The target was a bacterial deazaflavin-dependent oxidoreductase of the nitroreductase family.

Target sequence: MKAASQTLQRFDAARGTWARVFRLFFALVPTRAVRTIRKAVQIGPIEELVIVGRRTGHDRRVLIVLAQVGSLWYVGHPNGDSANWVLNLIAAGRATVITRAGATAVRAVLLGPGEERNIAIREHTSQQKALPTRLLYRAARTYITSAGAFFRLEPETEK

Starting minibinder sequence: DDALTFAGGSGRPPTPRMYIDAARFLYRQTRRYARAGDIEAAEALLFVLALFVALYKALFGNPRTLRYYERLARRSVRRGRRAVRRRRR

The two are predicted to dock like this:
């Protein structure tokens, strides 16, 4: 009884409304200004990811939060496969990470349920440095855990 | 194509209706967390709702409906804080 009721409530609540909140929240980011400033000054863990578009074959550029654990990088999106760059990355299986140190070709592995995904979520969340973003991630942690897509990026040139 | 999308947006501009629906949802979540005693989460959602009120005003003007939800959410947080304090006695 309780499990069935919770499932129905989570399905209704998670489908569009948390996703809409994150979409509206991230739409506030002045992407062109951030990209321009990033050419001169590092802005926290924000880096650029270049991914081949799954429909067009053209490169797509996105700003992402790059979380580093040891020699590995993690990226993610709270809305999971409702985000276009997530779908493009799943389809391509690879991307280029553009940092101030240069461009790095990476393989991208979508993380399934398990300890590594939990680590990626924790690190991705801890790297959200802006207070409003940290607070939103805190309040939405159940949604992010269930709906989010998280990837391990493995540099192809790394030993 | 240089369409940068921080965290993967759709590219279509948000509408007034989307903000109103989001504000209603944020109020309900704020109330839910406040009633459960999770005041930190409730305050976080109230802050995001206040941010949406400000942005709605800047983009569309007249945030009356969003301010209504903001007032309800703020009341929920105050009531939740009082309930938590009573339990600590």
């Amino acid at each position: 009884m309780k499990a069935a009721s919770q499932t129905l409530q989570r399905f209704d609540a998670a489908r569009g409304t948390w996703a809409r909140v994150f979409r509206l929240f991230f739409a506030l980011v002045p992407t062109r200004a951030v990209r321009t400033i990033r050419k001169a000054v590092q802005i926290g863990p924000i880096e650029e990811l270049v991914i081949v578009g799954r429909r067009t074959g053209h490169d797509r550029r996105v700003l992402i939060v790059l979380a580093q654990v040891g020699s590995l990088w993690y990226v993610g999106h709270p809305n999971g496969d409702s985000a276009n760059w997530v779908l493009n990355l799943i389809a391509a299986g690879r991307a280029t990470v553009i940092t101030r140190a240069g461009a790095t070709a990476v393989r991208a592995v979508l993380l399934g349920p398990g300890e590594e995904r939990n680590i990626a979520i924790r690190e991705h969340t801890s790297q959200q440095k802006a207070l409003p973003t940290r607070l939103l991630y805190r309040a939405a942690r159940t949604y992010i855990t269930s709906a989010g897509a998280f990837f391990r990026l493995e540099p192809e040139t790394e030993k | 194509d240089d369409a940068l999308t921080f965290a993967g947006g759709s590219g279509r501009p948000p509408t007034p209706r989307m903000y109103i629906d989001a504000a209603r949802f944020l109020y309900r979540q704020t109330r839910r967390y406040a009633r459960a005693g999770d005041i930190e989460a409730a305050e976080a959602l109230l802050f995001v709702l206040a941010l949406f009120v400000a942005l709605y005003k800047a983009l569309f003007g007249n945030p009356r409906t969003l301010r209504y939800y903001e007032r309800l959410a703020r009341r929920s947080v105050r009531r939740g804080r009082r309930a938590v304090r009573r339990r600590r006695r």

All structures and binding outcomes described here were computed, and none was measured.

The first design combined D21S in helix 1 with A41I in helix 2 and was superior to the starting binder by the score. Serine gave up the salt bridge from binder Asp21 to target Arg20. Binder Ala41 had rested on target Ala139, whereas the larger isoleucine met target Ala14 in a shifted pose, and binder Thr5 gained a backbone hydrogen bond with target Arg61. Neither substitution could be credited alone, and both entered the running best.

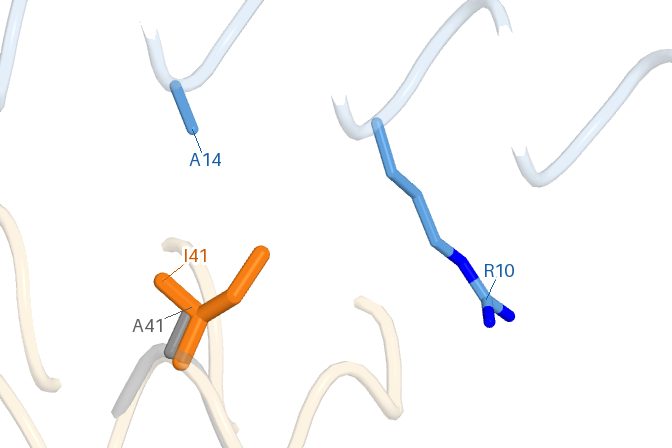
A41I near target Arg10 and Ala14, with the old side chain in gray, the new one in orange and target residues in blue. Throughout, dashed lines are the polar contacts of just the one model drawn; some don't hold up in repeat predictions, and the text doesn't count them.

Y19L and F25H, both in helix 1, were predicted to be tolerated, with no clear change. Binder Tyr19 had touched target Leu28 and hydrogen-bonded to its backbone; leucine, lacking a hydroxyl, lay against target Leu24. Binder Phe25 had contacted target Arg20 and Leu24, while histidine hydrogen-bonded to target Thr17 and Trp18 as the pose shifted. Gains and losses may have balanced, and the running best was retained.

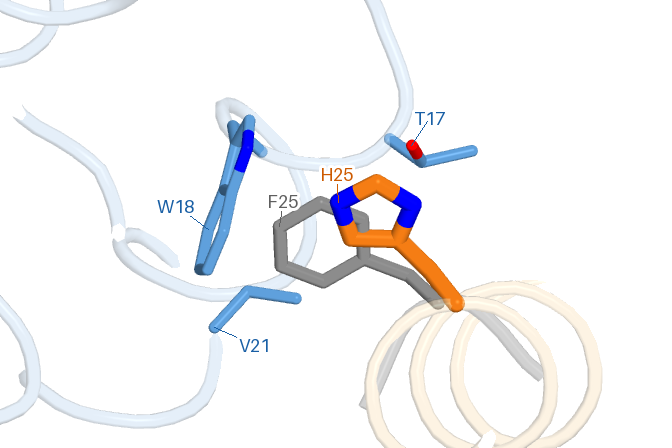
F25H with target Thr17, Trp18 and Val21.

Pairing D1P at the N-terminus with Q29Y in helix 1 was predicted to be severely damaging. Proline could not keep the salt bridge from binder Asp1 to target Arg61. Tyrosine traded the hydrogen bond between binder Gln29 and target Thr17 for packing against target Trp18. The binder adopted a different pose, and either substitution could have been responsible.

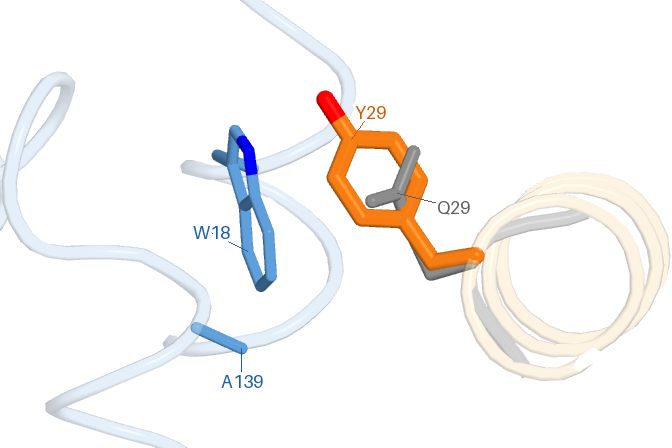
Q29Y with target Trp18 and Ala139.

A design carrying A22L in helix 1 and L45H in helix 2 was far inferior by the score. In the running best, binder Ala22 lay against target Leu24, and binder Leu45 against target Thr17 and Trp18. The variant could not be placed reliably, so crowding at position 22 and burial of a polar ring at position 45 remained only possible explanations.

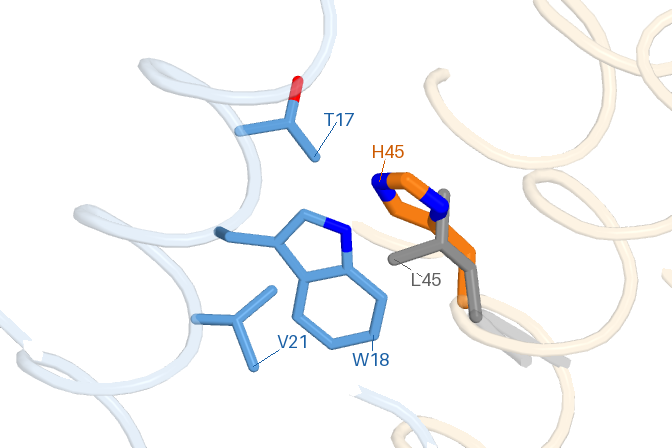
L45H overlaid on the earlier pose, beside target Thr17, Trp18 and Val21.

On its own, Y19Q in helix 1 was predicted to be highly damaging. It removed the binder tyrosine that had packed against target Leu28 and bonded to its backbone, and no dependable pose emerged. Since leucine had been tolerated here alongside F25H, the loss of hydrophobic surface seemed a likelier cause than the loss of the hydrogen bond.

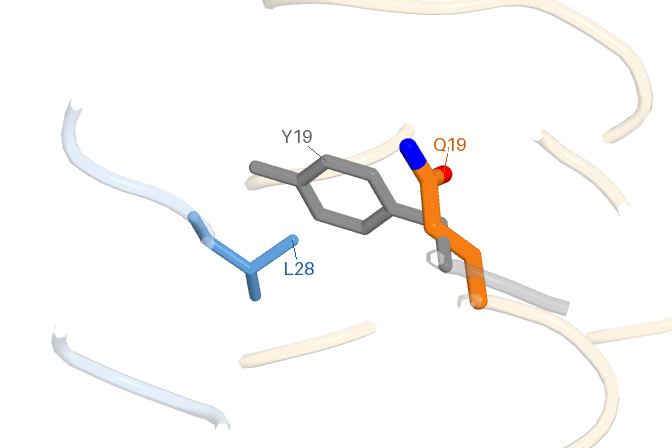
Y19Q beside target Leu28.

P14M in the N-terminal loop and I41T in helix 2 together gave a markedly inferior score. Binder Pro14 had sat against target Leu28 and Pro30, whereas methionine reached target Leu24 and Ala27 in an altered pose. The smaller, more polar threonine met target Ala139 in place of Ala14. Losing either proline's rigidity or isoleucine's nonpolar bulk may have been costly.

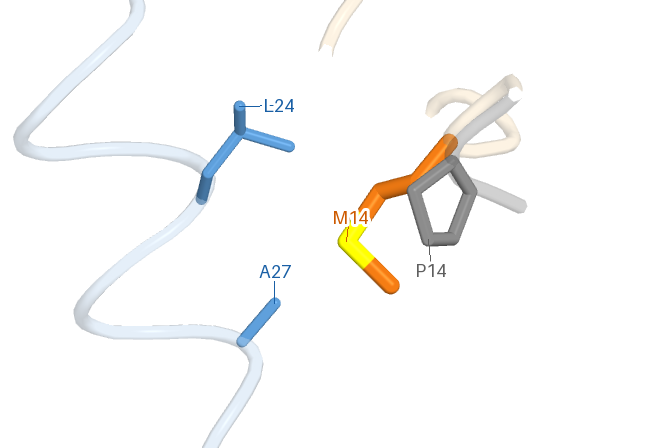
P14M with target Leu24 and Ala27.

The combination of D38W, in the loop between the helices, and L51F in helix 2 was predicted to be strongly damaging. Binder Asp38 had formed a salt bridge with target Arg10, but tryptophan found no lasting partner. Binder position 51 moved from target Pro132 to target Phe25, and in the shifted pose binder Leu4 left target Glu48, Val62 and Leu63.

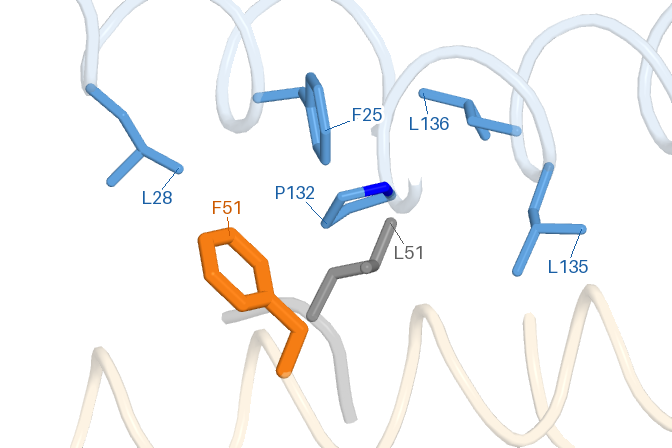
L51F among target Phe25, Leu28, Pro132, Leu135 and Leu136.

D38W alone was also far inferior to the running best by the score. With a bulky, neutral ring replacing the carboxylate that had paired with target Arg10, the binder's placement became uncertain. This substitution was thus enough to produce a large predicted loss, which left the effect of L51F unresolved.

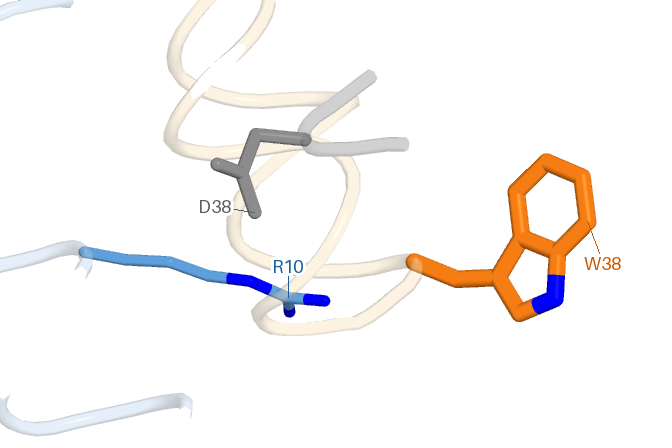
D38W overlaid on the earlier pose, near target Arg10.

The single substitution L55N in helix 2 was predicted to be advantageous. Binder Leu55 had contacted target Phe25, and asparagine settled against target Leu28 as the pose shifted. In the binder's loop, Phe6 gained target Ile46 but lost Val29, Arg12 regained a backbone hydrogen bond to target Arg23, and Pro14 left target Leu28 and Pro30. The asparagine made no hydrogen bond to the target, so the benefit may have come from this repositioning. L55N was carried forward.

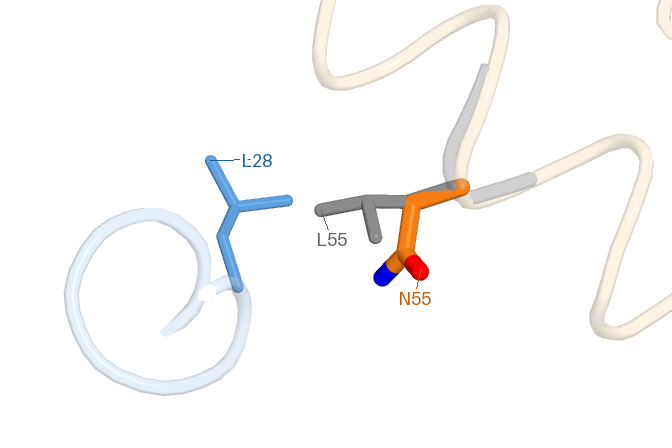
L55N beside target Leu28.

Introducing A44E into helix 2 made the design much inferior by the score. Like the alanine, glutamate touched target Leu135, and it added a salt bridge to target Arg138, so the contacts did not explain the result. One possibility was that stripping water from a charge beside a hydrophobic patch cost more than the ion pair returned.

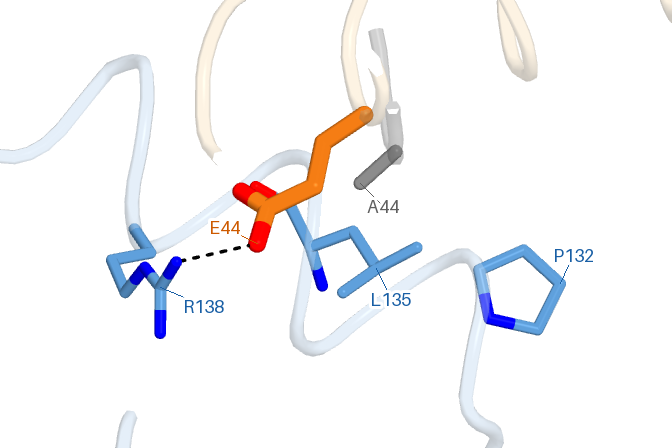
A44E with target Pro132, Leu135 and Arg138.

A3F in the N-terminal loop, together with F25P in helix 1, was predicted to be damaging. Binder position 3 only grazed target Arg60 and Arg61 with either side chain. Binder Phe25 had covered target Thr17, Trp18 and Val21, of which proline kept just Thr17. Lost aromatic packing and proline's tendency to disrupt helices made F25P the more plausible cause, although it was not tested alone.

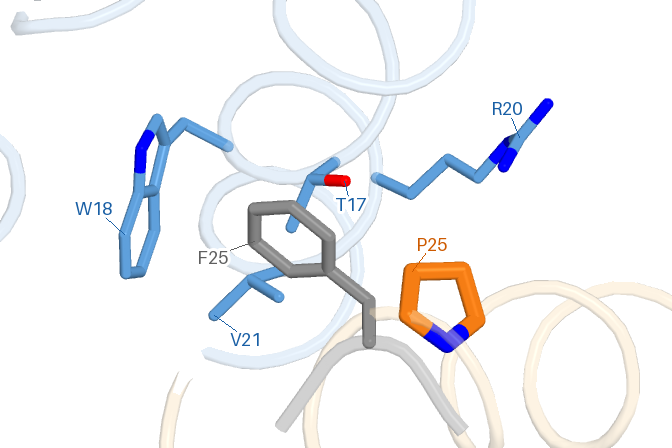
F25P with target Thr17, Trp18, Arg20 and Val21.

With V48A and F52W in helix 2, the next design was greatly inferior by the score. Binder Val48 had touched target Phe25, and binder Phe52 had nestled among target Val21, Leu24, Phe25 and Leu28. No trustworthy pose was obtained for the variant. Shrinking one side chain while enlarging its neighbour a turn away may have spoiled the fit to this hydrophobic surface.

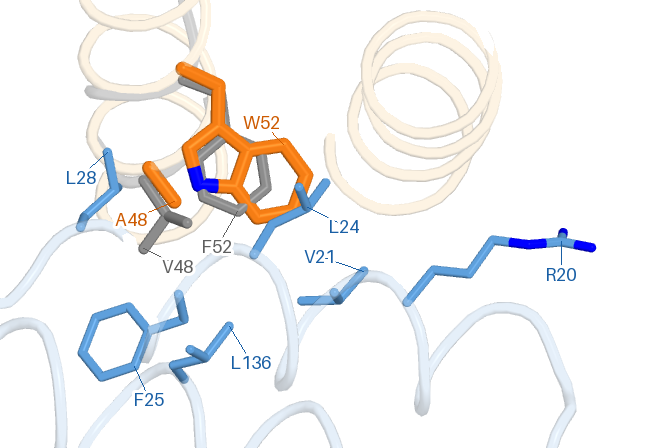
F52W and V48A with target Arg20, Val21, Leu24, Phe25, Leu28 and Leu136.

F6R in the N-terminal loop and M18F in helix 1 were jointly predicted to be damaging. Binder Phe6 had lain among target Phe26, Val34, Ile46 and Leu63, with a backbone hydrogen bond to target Thr31; arginine merely brushed target Val62. Phenylalanine at position 18 kept methionine's contact with target Arg23 and added Arg20 and Leu24 in a shifted pose. That extra packing apparently could not offset withdrawing a ring from a nonpolar pocket ill suited to a charge.

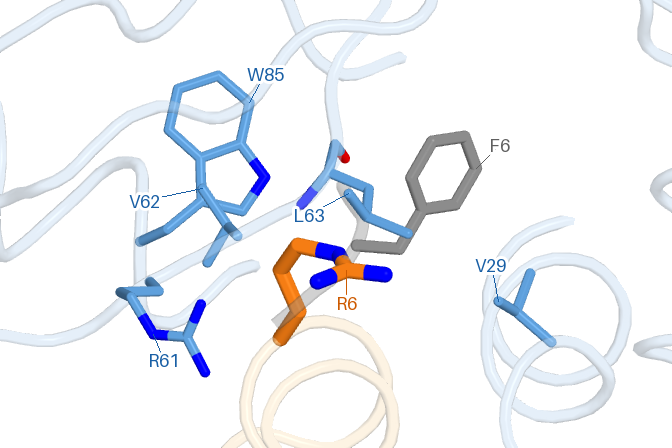
F6R with target Val29, Arg61, Val62, Leu63 and Trp85.

An inferior score followed from R12K in the N-terminal loop and F52Y in helix 2. Lysine preserved the charge of binder Arg12, but the backbone hydrogen bond to target Arg23 disappeared. Binder Tyr52 hydrogen-bonded to the backbone of target Leu24 and still touched Leu24 and Leu28, while losing target Val21 and Phe25. Satisfying the hydroxyl may have drawn the ring partly out of its hydrophobic site.

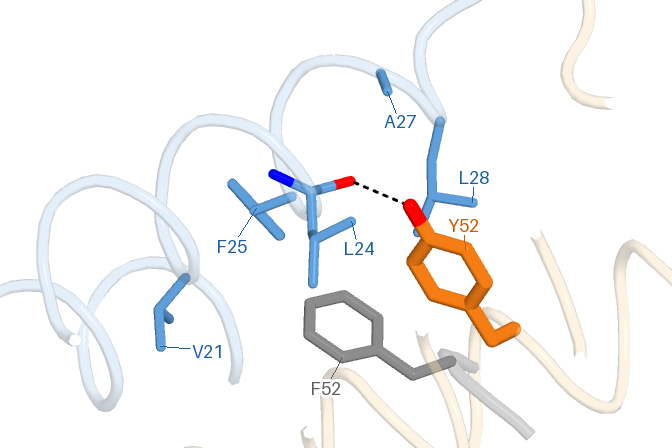
F52Y with target Val21, Leu24, Phe25, Ala27 and Leu28.

The loop substitution R12V, combined with Y33R in helix 1, was predicted to be damaging. The backbone hydrogen bond from binder position 12 to target Arg23 was again lost, and the pose shifted. Binder Tyr33 had rested on target Ala139 and bonded to its backbone, whereas arginine lay close to target Arg10. Repulsion between these positive charges may have compounded the missing hydrogen bonds.

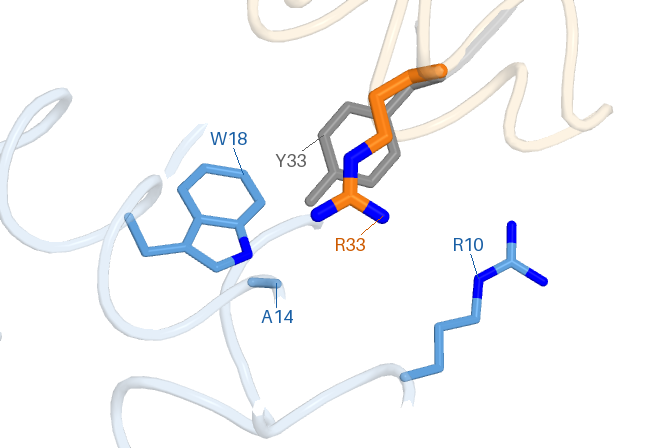
Y33R with target Arg10, Ala14 and Trp18.

L4D in the N-terminal loop and L51A in helix 2 produced a design that was superior by the score. Binder Leu4 had contacted target Thr31, Arg35, Glu48, Arg61, Val62 and Leu63, and aspartate retained only Val62. Alanine scarcely reached target Leu28, against which binder Leu51 had packed. Binder Phe6 exchanged target Val34 for Val29, and binder Thr5 lost its backbone pairing with target Arg61 and Leu63. These changes, mostly losses, did not account for the predicted gain. Both substitutions joined the running best.

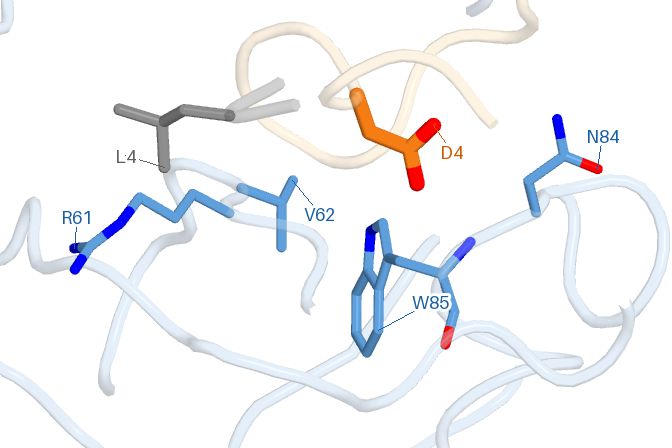
L4D with target Arg61, Val62, Asn84 and Trp85.

In helix 1, F25Q plus Q29V was predicted to be severely damaging. Binder Phe25 had spanned target Thr17, Trp18 and Val21, but glutamine contacted target Arg20 instead. Valine kept the contact of binder Gln29 with target Trp18 and added Thr17, while binder Tyr33 lost its hydrogen bond to target Ala139. A small, branched side chain one turn away was probably a poor replacement for the ring, though the two effects were not separated.

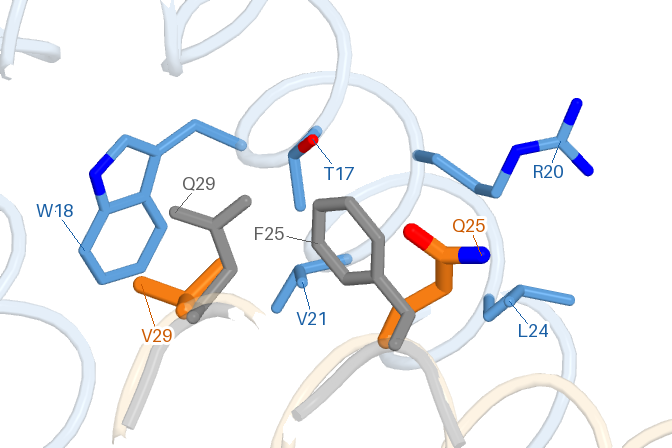
F25Q and Q29V with target Thr17, Trp18, Arg20, Val21 and Leu24.

A design with G8L in the N-terminal loop and E40I in helix 2 was far inferior by the score. Binder Gly8 had skimmed target Val62, Ala83, Asn84 and Trp85, whereas leucine pressed against target Phe26 and Leu63. In the shifted pose, binder Phe6 lost target Phe26 and Val29 and its hydrogen bond to target Thr31, suggesting that leucine competed for the same pocket. Binder position 40 stayed peripheral, moving from target Leu135 toward Ala139.

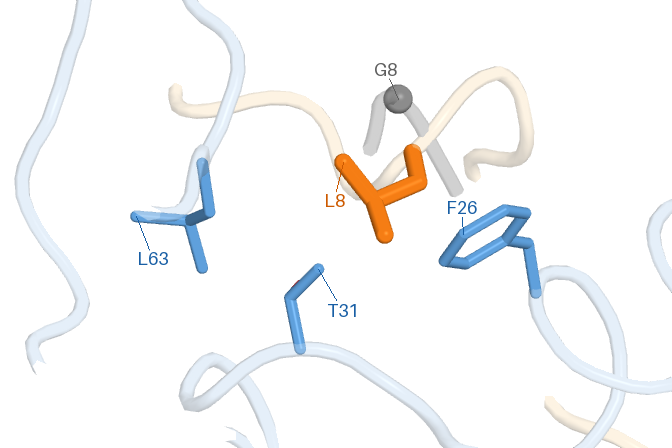
G8L with target Phe26, Thr31 and Leu63.

The best design overall carried L4D, D21S, A41I, L51A and L55N, and was far superior to the starting binder by the score.

Final sequence: DDADTFAGGSGRPPTPRMYISAARFLYRQTRRYARAGDIEIAEALLFVLAAFVANYKALFGNPRTLRYYERLARRSVRRGRRAVRRRRR

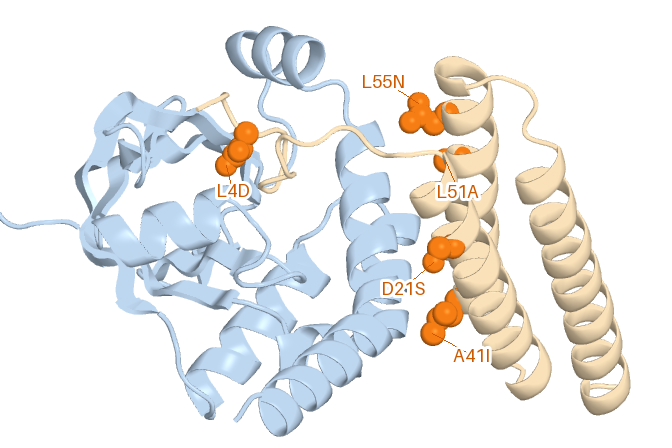
The whole final complex, with the target in pale blue, the binder in pale orange and side chains that differ from the start as orange spheres.

The predictions favored a binder that engaged this target through a loop and two helices. In the loop, binder Phe6 filled a nonpolar pocket formed by target Phe26, Val29, Ile46 and Leu63. The backbone of binder Ala7 bonded to target Leu63, His77 and Trp85, and that of binder Arg12 to target Arg23. On the helices, the favored side chains were phenylalanine at position 25, against target Thr17, Trp18 and Val21, and at position 52, against target Val21, Leu24, Phe25 and Leu28. Support came from hydrophobic surface at binder positions 19, 41, 45 and 48, a small uncharged residue at 44, and a tyrosine at 33 reaching the backbone of target Ala139. Asparagine was preferred to leucine at binder position 55, while binder Asp4, Ser21, Ile41 and Ala51 were favored only as members of pairs.

The predictions argued against glutamine at binder position 19, tryptophan at 38 and glutamate at 44, each tested alone. Paired substitutions suggested, less firmly, avoiding positive charge at 6 or 33, bulk at 8, proline or glutamine at 25, and a larger or more polar ring at 52. Preserving the fit of the aromatic anchors appeared to matter more for predicted binding than adding salt bridges or packing around them.